# A minibinder interface on histidinol-phosphatase

The target is histidinol-phosphatase from Bacillota, an enzyme of histidine biosynthesis. The site is a largely helical surface where nonpolar side chains lie among charged and polar ones.

Target sequence: MRDWHIHLERGPYTVEWAEQFVRRAEKLGISEICLLEHSVRFFEFHPTFAQARAYNDYQRQWFDEKVQTARHLDEFKRFGDRLRAKNYPVKIKLGLEICYFPQHADVIEQVTRDGYFDLLLGSVHWIDNWTFNQRKNQWQGRNVNALYRRYFELQNQAADSGLFDILAHPDLIRCFGFAPDFNLNEQYKTLCQKVKAQGMLLEMNGAKGPGLHPDFLAVAKACGVQFSAGSDAHCPEDVGKNLPAIYRRLAEG

Starting 65-residue minibinder: SSLTGLSDAEIDVLKWIRAQYKKRKADGDLAGAFRYRRAAALFYRVLARARGTYNSEEFDAFLAE

Backbone model:
Amino acid sequence: MRDWHIHLERGPYTVEWAEQFVRRAEKLGISEICLLEHSVRFFEFHPTFAQARAYNDYQRQWFDEKVQTARHLDEFKRFGDRLRAKNYPVKIKLGLEICYFPQHADVIEQVTRDGYFDLLLGSVHWIDNWTFNQRKNQWQGRNVNALYRRYFELQNQAADSGLFDILAHPDLIRCFGFAPDFNLNEQYKTLCQKVKAQGMLLEMNGAKGPGLHPDFLAVAKACGVQFSAGSDAHCPEDVGKNLPAIYRRLAEG
Amino acid sequence: SSLTGLSDAEIDVLKWIRAQYKKRKADGDLAGAFRYRRAAALFYRVLARARGTYNSEEFDAFLAE
Repeated sequence: MRDWHIHLERGPYTVEWAEQFVRRAEKLGISEICLLEHSVRFFEFHPTFAQARAYNDYQRQWFDEKVQTARHLDEFKRFGDRLRAKNYPVKIKLGLEICYFPQHADVIEQVTRDGYFDLLLGSVHWIDNWTFNQRKNQWQGRNVNALYRRYFELQNQAADSGLFDILAHPDLIRCFGFAPDFNLNEQYKTLCQKVKAQGMLLEMNGAKGPGLHPDFLAVAKACGVQFSAGSDAHCPEDVGKNLPAIYRRLAEG
Repeated sequence: SSLTGLSDAEIDVLKWIRAQYKKRKADGDLAGAFRYRRAAALFYRVLARARGTYNSEEFDAFLAE
């Protein structure tokens, strides 16, 4: 098993913190992990958040607080070099989970151009610069059907951008239980065709259950999409979360 | 302020970072002032290089405002 979605953000850039994740992975028989940071952690990506910051007072305060604890990208790169020099029995990859903003694809390309990271995960966390996944009550008065259509348009743009190796948690819009009143198979097929054409992986994410909605997974398999698996762990205890069930679903029919 | 190649939303972030820099400088917090001055420079440089509009005189004038 491989866990390609693990966040270090709750602790320091120390070997001691990262080794807790590595030891957990080893105990579970996980052969390979990818350690990530969110793009907002780094000054280099802050230009990509300009319109999200402008959207409302909640997002302005959220972003301005992130600036107060931000790091330089080279700090993470130097830490990654120290960690990978340790020769663990678990293979260690380093990556980023990057918020996709279509208006800032140029910044994302510029910052990632040196090819240092093993994996770049693209995430649609924002619908036209609004954070749909942080607070359930912000959905009040919103048109759920329109949000789902726009979410998949943005997913298509992220896939078409050529910036990412993996499209992360591609049904995240379901996170608060709001569902559209129409069938999504057309949206799933269009996205899966683009993911395949780009040579990308579609993520089976373990944060909220064993990966994709059944209809989404069925369409993705029929399109011949390749998959990654990730726990979305933010602490050592969550490493490998839902991965056995994810791998079982991937092996079925 | 006139920063070629930047949107109004991008300039608004830079204005906020500049305000943080100037506040720390005025308060005698030299480490905080340096941190925010460097953050402003990096923010501008990443955008301007991505767009081919880098101009050090424009940025220096912006920061001095």

Binder helix 1 lies against target A50, Q51, R53, F63, D64 and V67. Helix 2 runs across target F43, E44, H46 and P47 toward D106, V107 and Q110. All structures and binding effects here come from computation, not measurement. Each round mutates the template, the best design up to that point.

## The surface around target V67

In round 1, following W16F in helix 1, the binder is predicted to bind more weakly. Tryptophan spans target R53, D64 and V67, while the smaller phenylalanine misses R53. Binder A9, R35 and L42 also give up contacts, and new hydrogen bonds from binder Q20 and R24 to target Q68 apparently do not compensate. W16 stays.

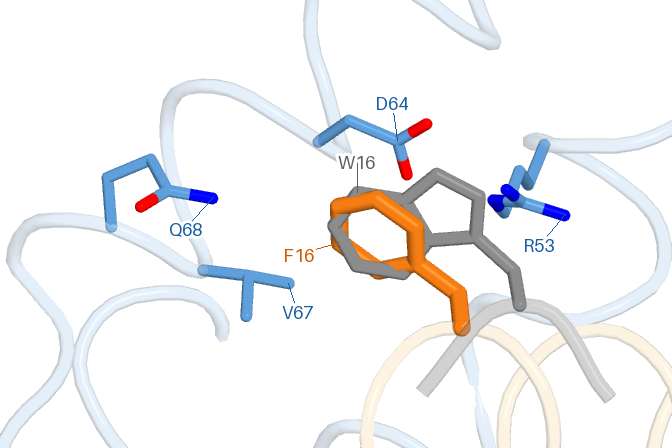
W16F beside target R53, D64, V67 and Q68, with the old side chain gray, the new one orange and target residues blue. Here and below, any dashes link polar atoms that lie close in one sampled model; the text counts only contacts that most of the models share.

In round 2, predicted binding with A39Y in helix 2 improves. Alanine reaches only target F43, whereas tyrosine also meets H46 and V67 and hydrogen-bonds to H46. The ring probably fills space that a methyl group leaves empty, while its hydroxyl suits a polar neighbor. This variant becomes the template.

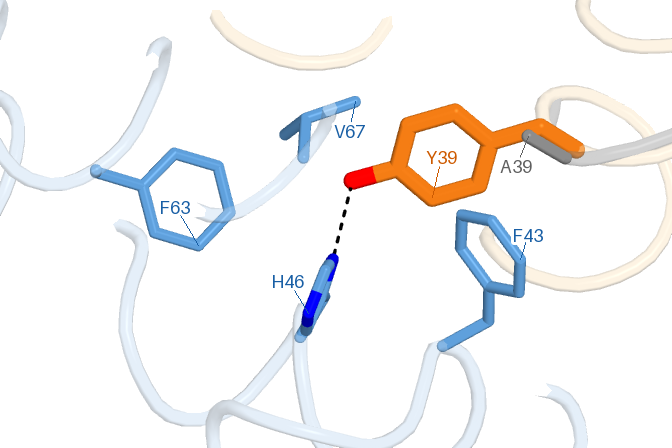
A39Y among target F43, H46, F63 and V67.

Following W16Y in round 3, modelled binding is reduced. Tyrosine keeps target R53 and D64 but loses V67, and may cover this patch less well than tryptophan. The mutation is dropped.

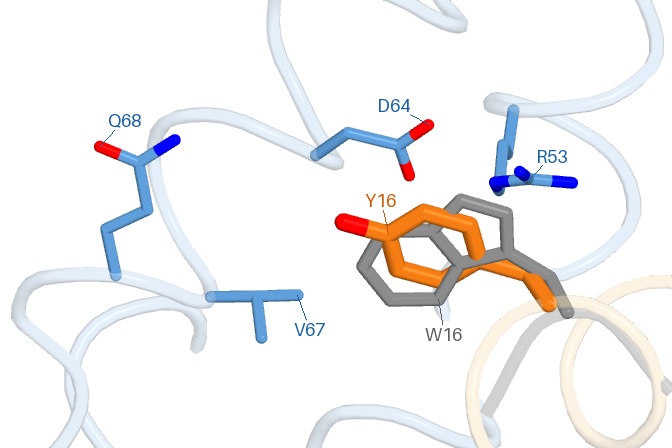
W16Y with target R53, D64, V67 and Q68.

Round 4 repeats W16F, now alongside Y39, and according to the prediction the variant binds worse than the template. This time phenylalanine retains target R53, D64 and V67, so its own contacts do not explain the result. Farther off, binder A50 trades its packing against target V107 and Q110 for a backbone hydrogen bond to Q110. The template stands.

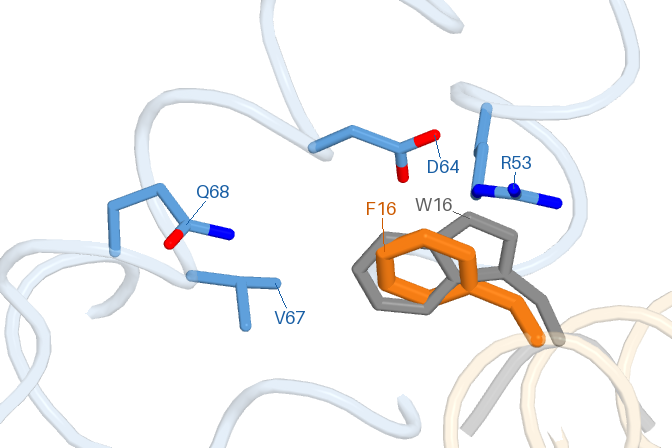
W16F facing target R53, D64, V67 and Q68.

## Helix 2 near target E44 and V107, with helix 1 alongside

Should the binder carry W16F, L42V and V46I, as in round 5, its affinity is expected to hold about steady. F16 keeps the partners of tryptophan, and in helix 2, V42 rests on target F43 and E44 as leucine does. I46 adds target V111 to P47 and V107. The earlier cost of W16F is not apparent in this combination, but the set is not adopted.

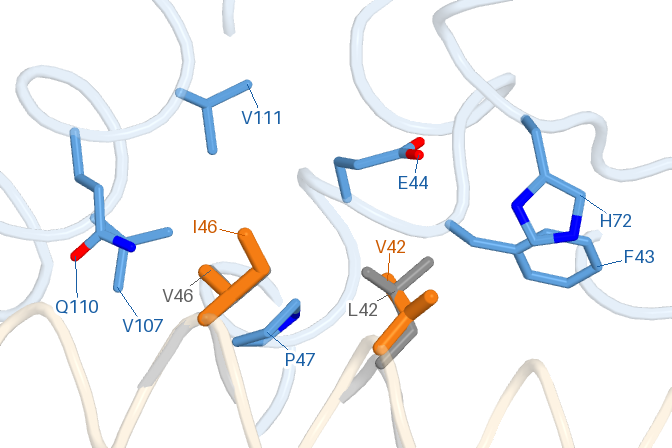
V46I and L42V with target F43, E44, P47, V107 and V111.

Compared with the template, the round 6 binder carrying V46I alone shows essentially no change in predicted affinity. The longer side chain again reaches target V111, and its backbone hydrogen-bonds to Q110, while binder A50 leaves target V107. The extra carbon seems tolerated without benefit, and V46 remains.

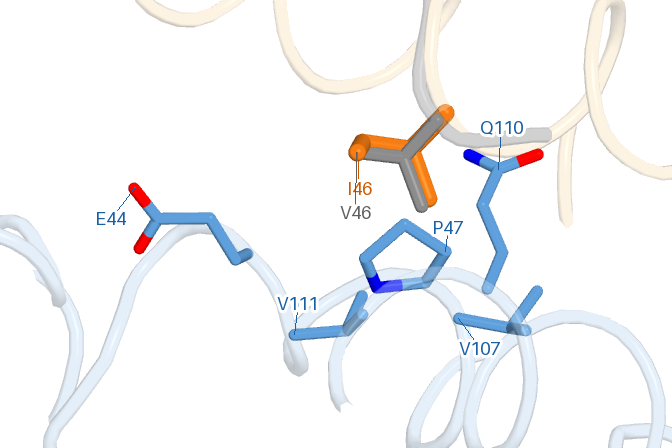
V46I near target E44, P47, V107, Q110 and V111.

In round 7, following D12E, W16F and L42V, the binder is predicted to bind more strongly. Residue 12 in helix 1 only grazes target R53 with either acidic side chain, and positions 16 and 42 keep their partners. The changes lie elsewhere: binder R35 gains packing on target F43 and a hydrogen bond to the A70 backbone, binder Y36 settles against target V67, and binder V46 leaves target P47. The helices may seat better, though no single mutation can take the credit. All three enter the template.

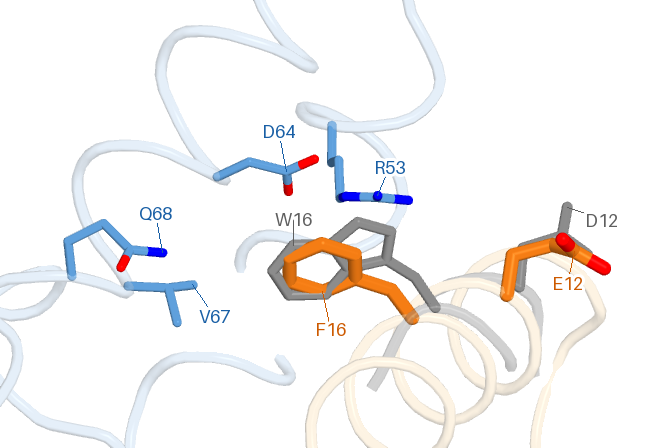
W16F and D12E beside target R53, D64, V67 and Q68.

## From target H46 to Q110

In round 8, computed binding with Y39T worsens sharply. Threonine touches target F43 but gives up H46 and V67, including the hydrogen bond to H46. Binder Y36 also loses target V67 and Q68, suggesting that the ring at 39 both bridges target helices and supports its neighbor. Y39 is retained.

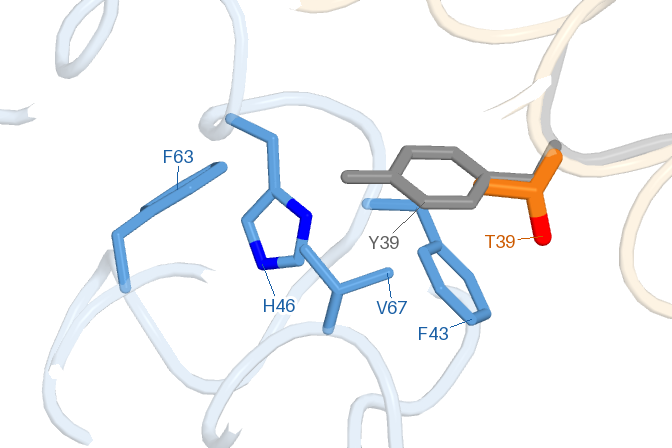
Y39T among target F43, H46, F63 and V67.

Following A9T, Y39N and V46I in round 9, predicted binding is greatly reduced. T9 in helix 1 keeps target A50 and Q51, and I46 exchanges target E44 for P47. N39 touches target F43 and hydrogen-bonds to H72 but no longer reaches H46 or V67. Loss of the ring is a plausible cause, given round 8, although it is not isolated here. The set is discarded.

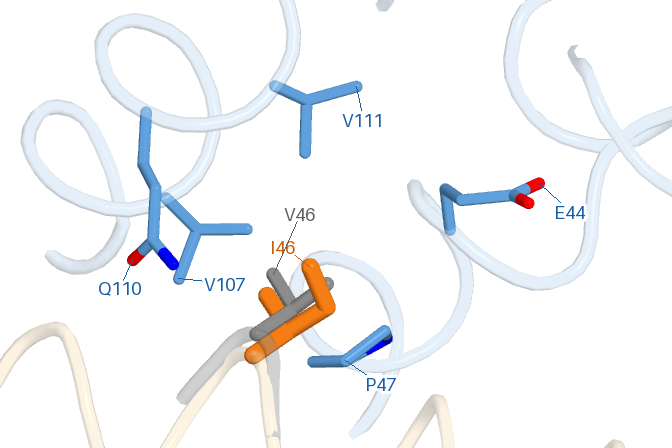
V46I with target E44, P47, V107, Q110 and V111.

According to the prediction, the R49K variant of round 10 binds better than the template. Both side chains are positively charged, and both merely brush target Q110 from helix 2. Binder V13 gains contact with target F63, but that lies far from the mutation, and the local contacts offer no explanation. K49 is carried forward.

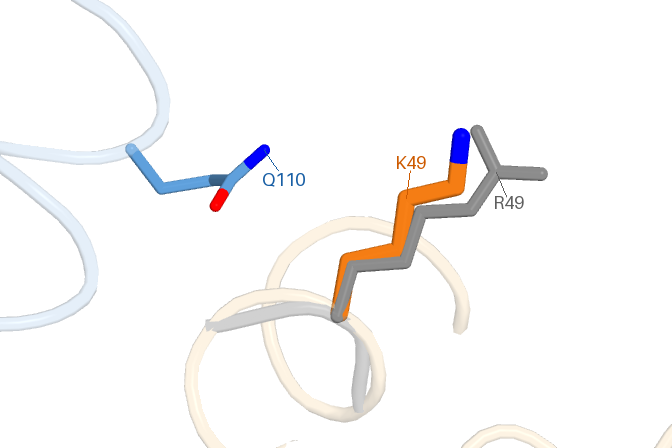
R49K next to target Q110.

## Both helices, around target F43, A50 and V67

Should the binder carry F16Y, V42L and V46I, as in round 11, its affinity is expected to fall steeply. Y16 loses target V67, L42 keeps target F43 and E44, and I46 swaps V111 for P47 while adding a backbone hydrogen bond to Q110. Binder E10 also loses its hydrogen bond to target H104, and binder V13 leaves target F63. With changes across both helices, the loss cannot be assigned to one mutation. None is kept.

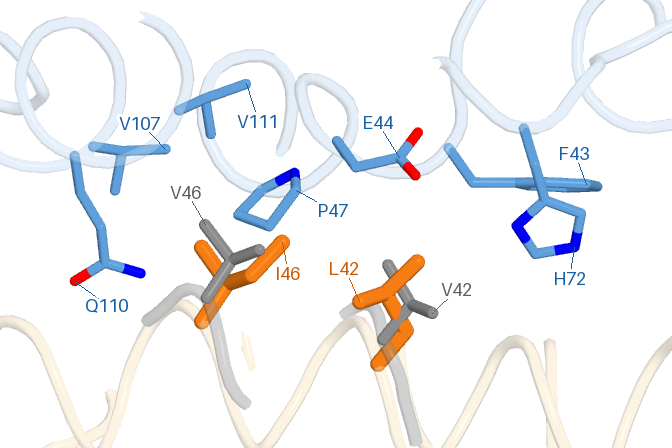
V46I and V42L with target F43, E44, P47, V107, Q110 and V111.

Compared with the template, the round 12 binder carrying F16Y, Y36F and V42L shows a large loss of predicted affinity. Y16 here keeps target V67 and hydrogen-bonds to Q68, while F36 in helix 2, lacking a hydroxyl, loses its own bond to Q68. L42 has the same partners as valine, but nearby V46 shifts from target E44 and V111 to P47. Rounds 11 and 12 share F16Y and V42L, which casts suspicion on that pair without separating them. The template is unchanged.

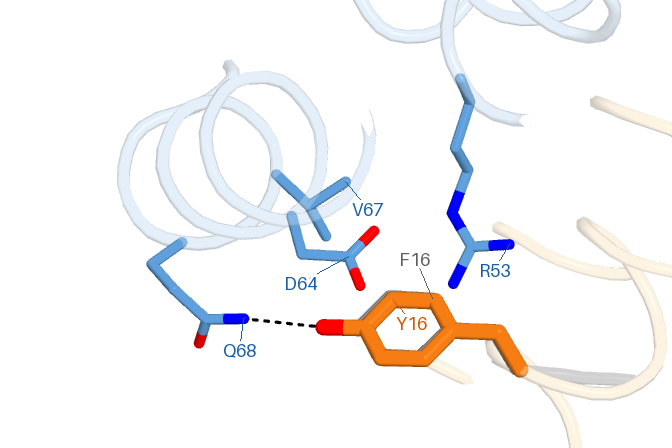
F16Y beside target R53, D64, V67 and Q68.

In round 13, following V42H, the binder is predicted to bind far more weakly. Valine sits against target F43 and E44, whereas histidine finds no lasting contact. A rigid, polar imidazole probably fits poorly where aliphatic side chains can pack. Hydrogen bonds from binder E10 to target H104 and from binder R35 to the target V67 backbone also disappear. V42 stays.

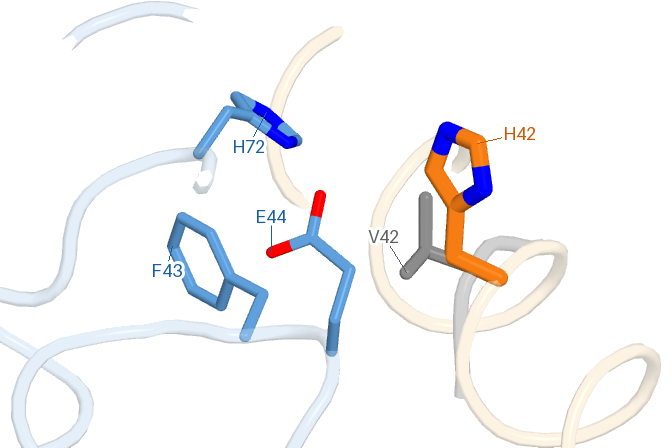
V42H near target F43, E44 and H72.

In round 14, modelled binding with R24I, F43Y and V46L worsens greatly. In the template, binder R24 skims target Q68 from helix 1, binder F43 lies on target H46 and P47, and binder V46 meets target E44, V107 and V111. The variant cannot be placed reliably on the target, so its contacts and the part each mutation plays are unknown. It is set aside.

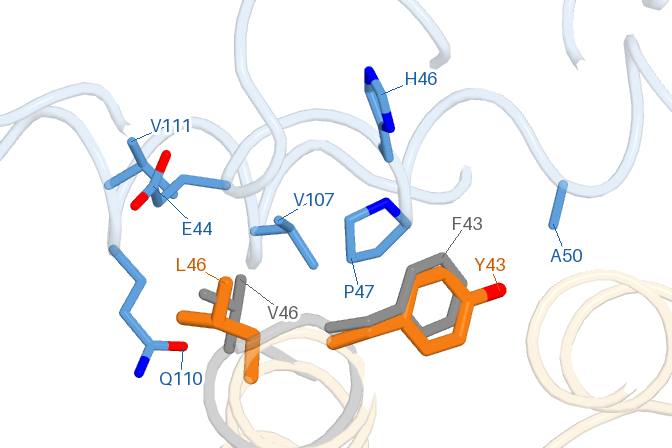
V46L and F43Y with target E44, H46, P47, V107 and V111.

Following F16W in round 15, predicted binding is essentially unaltered. Either ring covers target R53, D64 and V67, although with tryptophan binder V13 loses target F63. The advantage of tryptophan in rounds 1 and 4 thus appears to depend on the surrounding sequence. F16 remains.

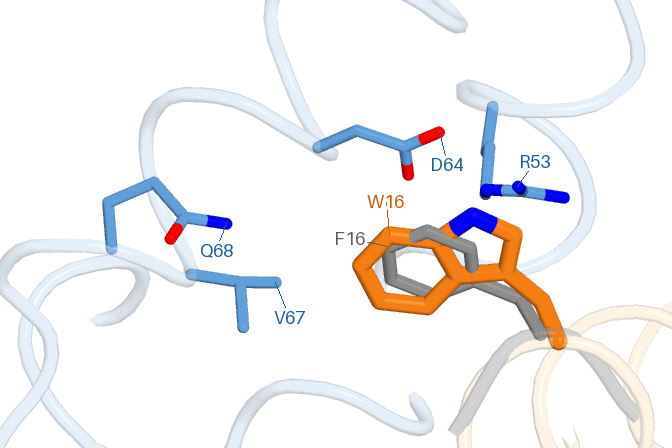
F16W facing target R53, D64, V67 and Q68.

According to the prediction, the V13D variant of round 16 binds far worse than the template. Valine in helix 1 nestles against nonpolar target A50 and F63, while the aspartate variant has no dependable bound arrangement. The cost of burying a charge there is a likely reason. V13 is retained.

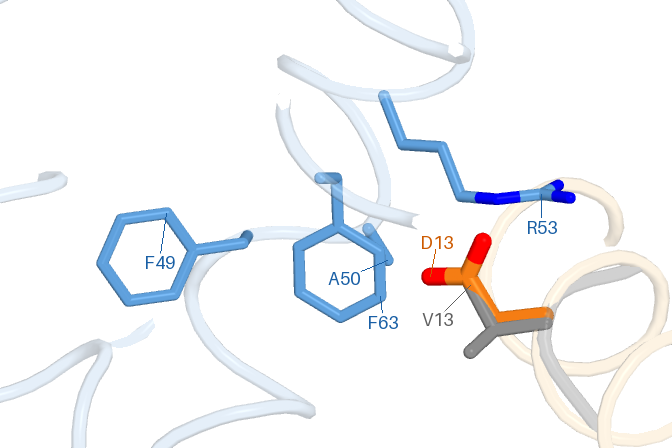
V13D, laid onto the template's pose, with target F49, A50, R53 and F63.

## The whole interface

The best design is the round 10 template, which carries D12E, W16F, A39Y, L42V and R49K. It is predicted to bind far better than the starting design, and its interface is modelled with confidence.

Final sequence: SSLTGLSDAEIEVLKFIRAQYKKRKADGDLAGAFRYRRYAAVFYRVLAKARGTYNSEEFDAFLAE

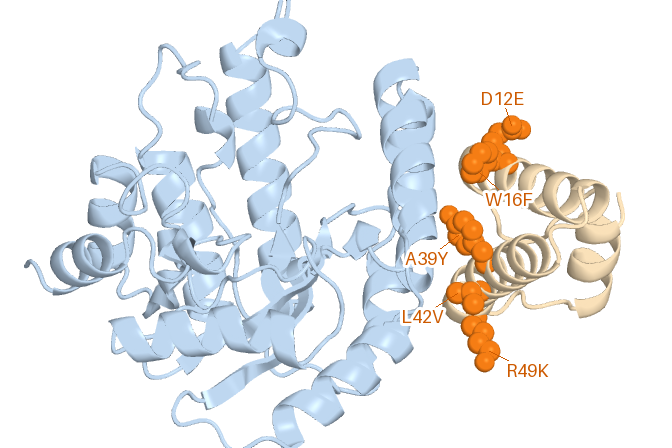
The final complex, with the target pale blue, the binder pale orange and side chains that differ from the start as orange spheres.

The predictions favor tyrosine at binder position 39, where it spans target F43, H46 and V67 and hydrogen-bonds to H46. They favor compact nonpolar side chains at 13, against target A50 and F63, and at 42, against target F43 and E44. Position 16 takes phenylalanine or tryptophan in the final background, and 46 takes valine, with isoleucine neutral when tested alone. Lysine is preferred to arginine at 49 for reasons that remain unclear, and E12 is never tested alone.

Polar contacts surround this core: binder E10 with target H104, binder R35 with the target backbone at V67, Q68 and A70, binder Y36 with target Q68, and binder R51 in a salt bridge with target D106. Binder F43 and L47 cover target P47. The individual contributions of these residues are untested.

The predictions disfavor aspartate at 13, histidine at 42, short polar residues at 39 and tyrosine at 16, especially in the combinations that also return leucine to 42.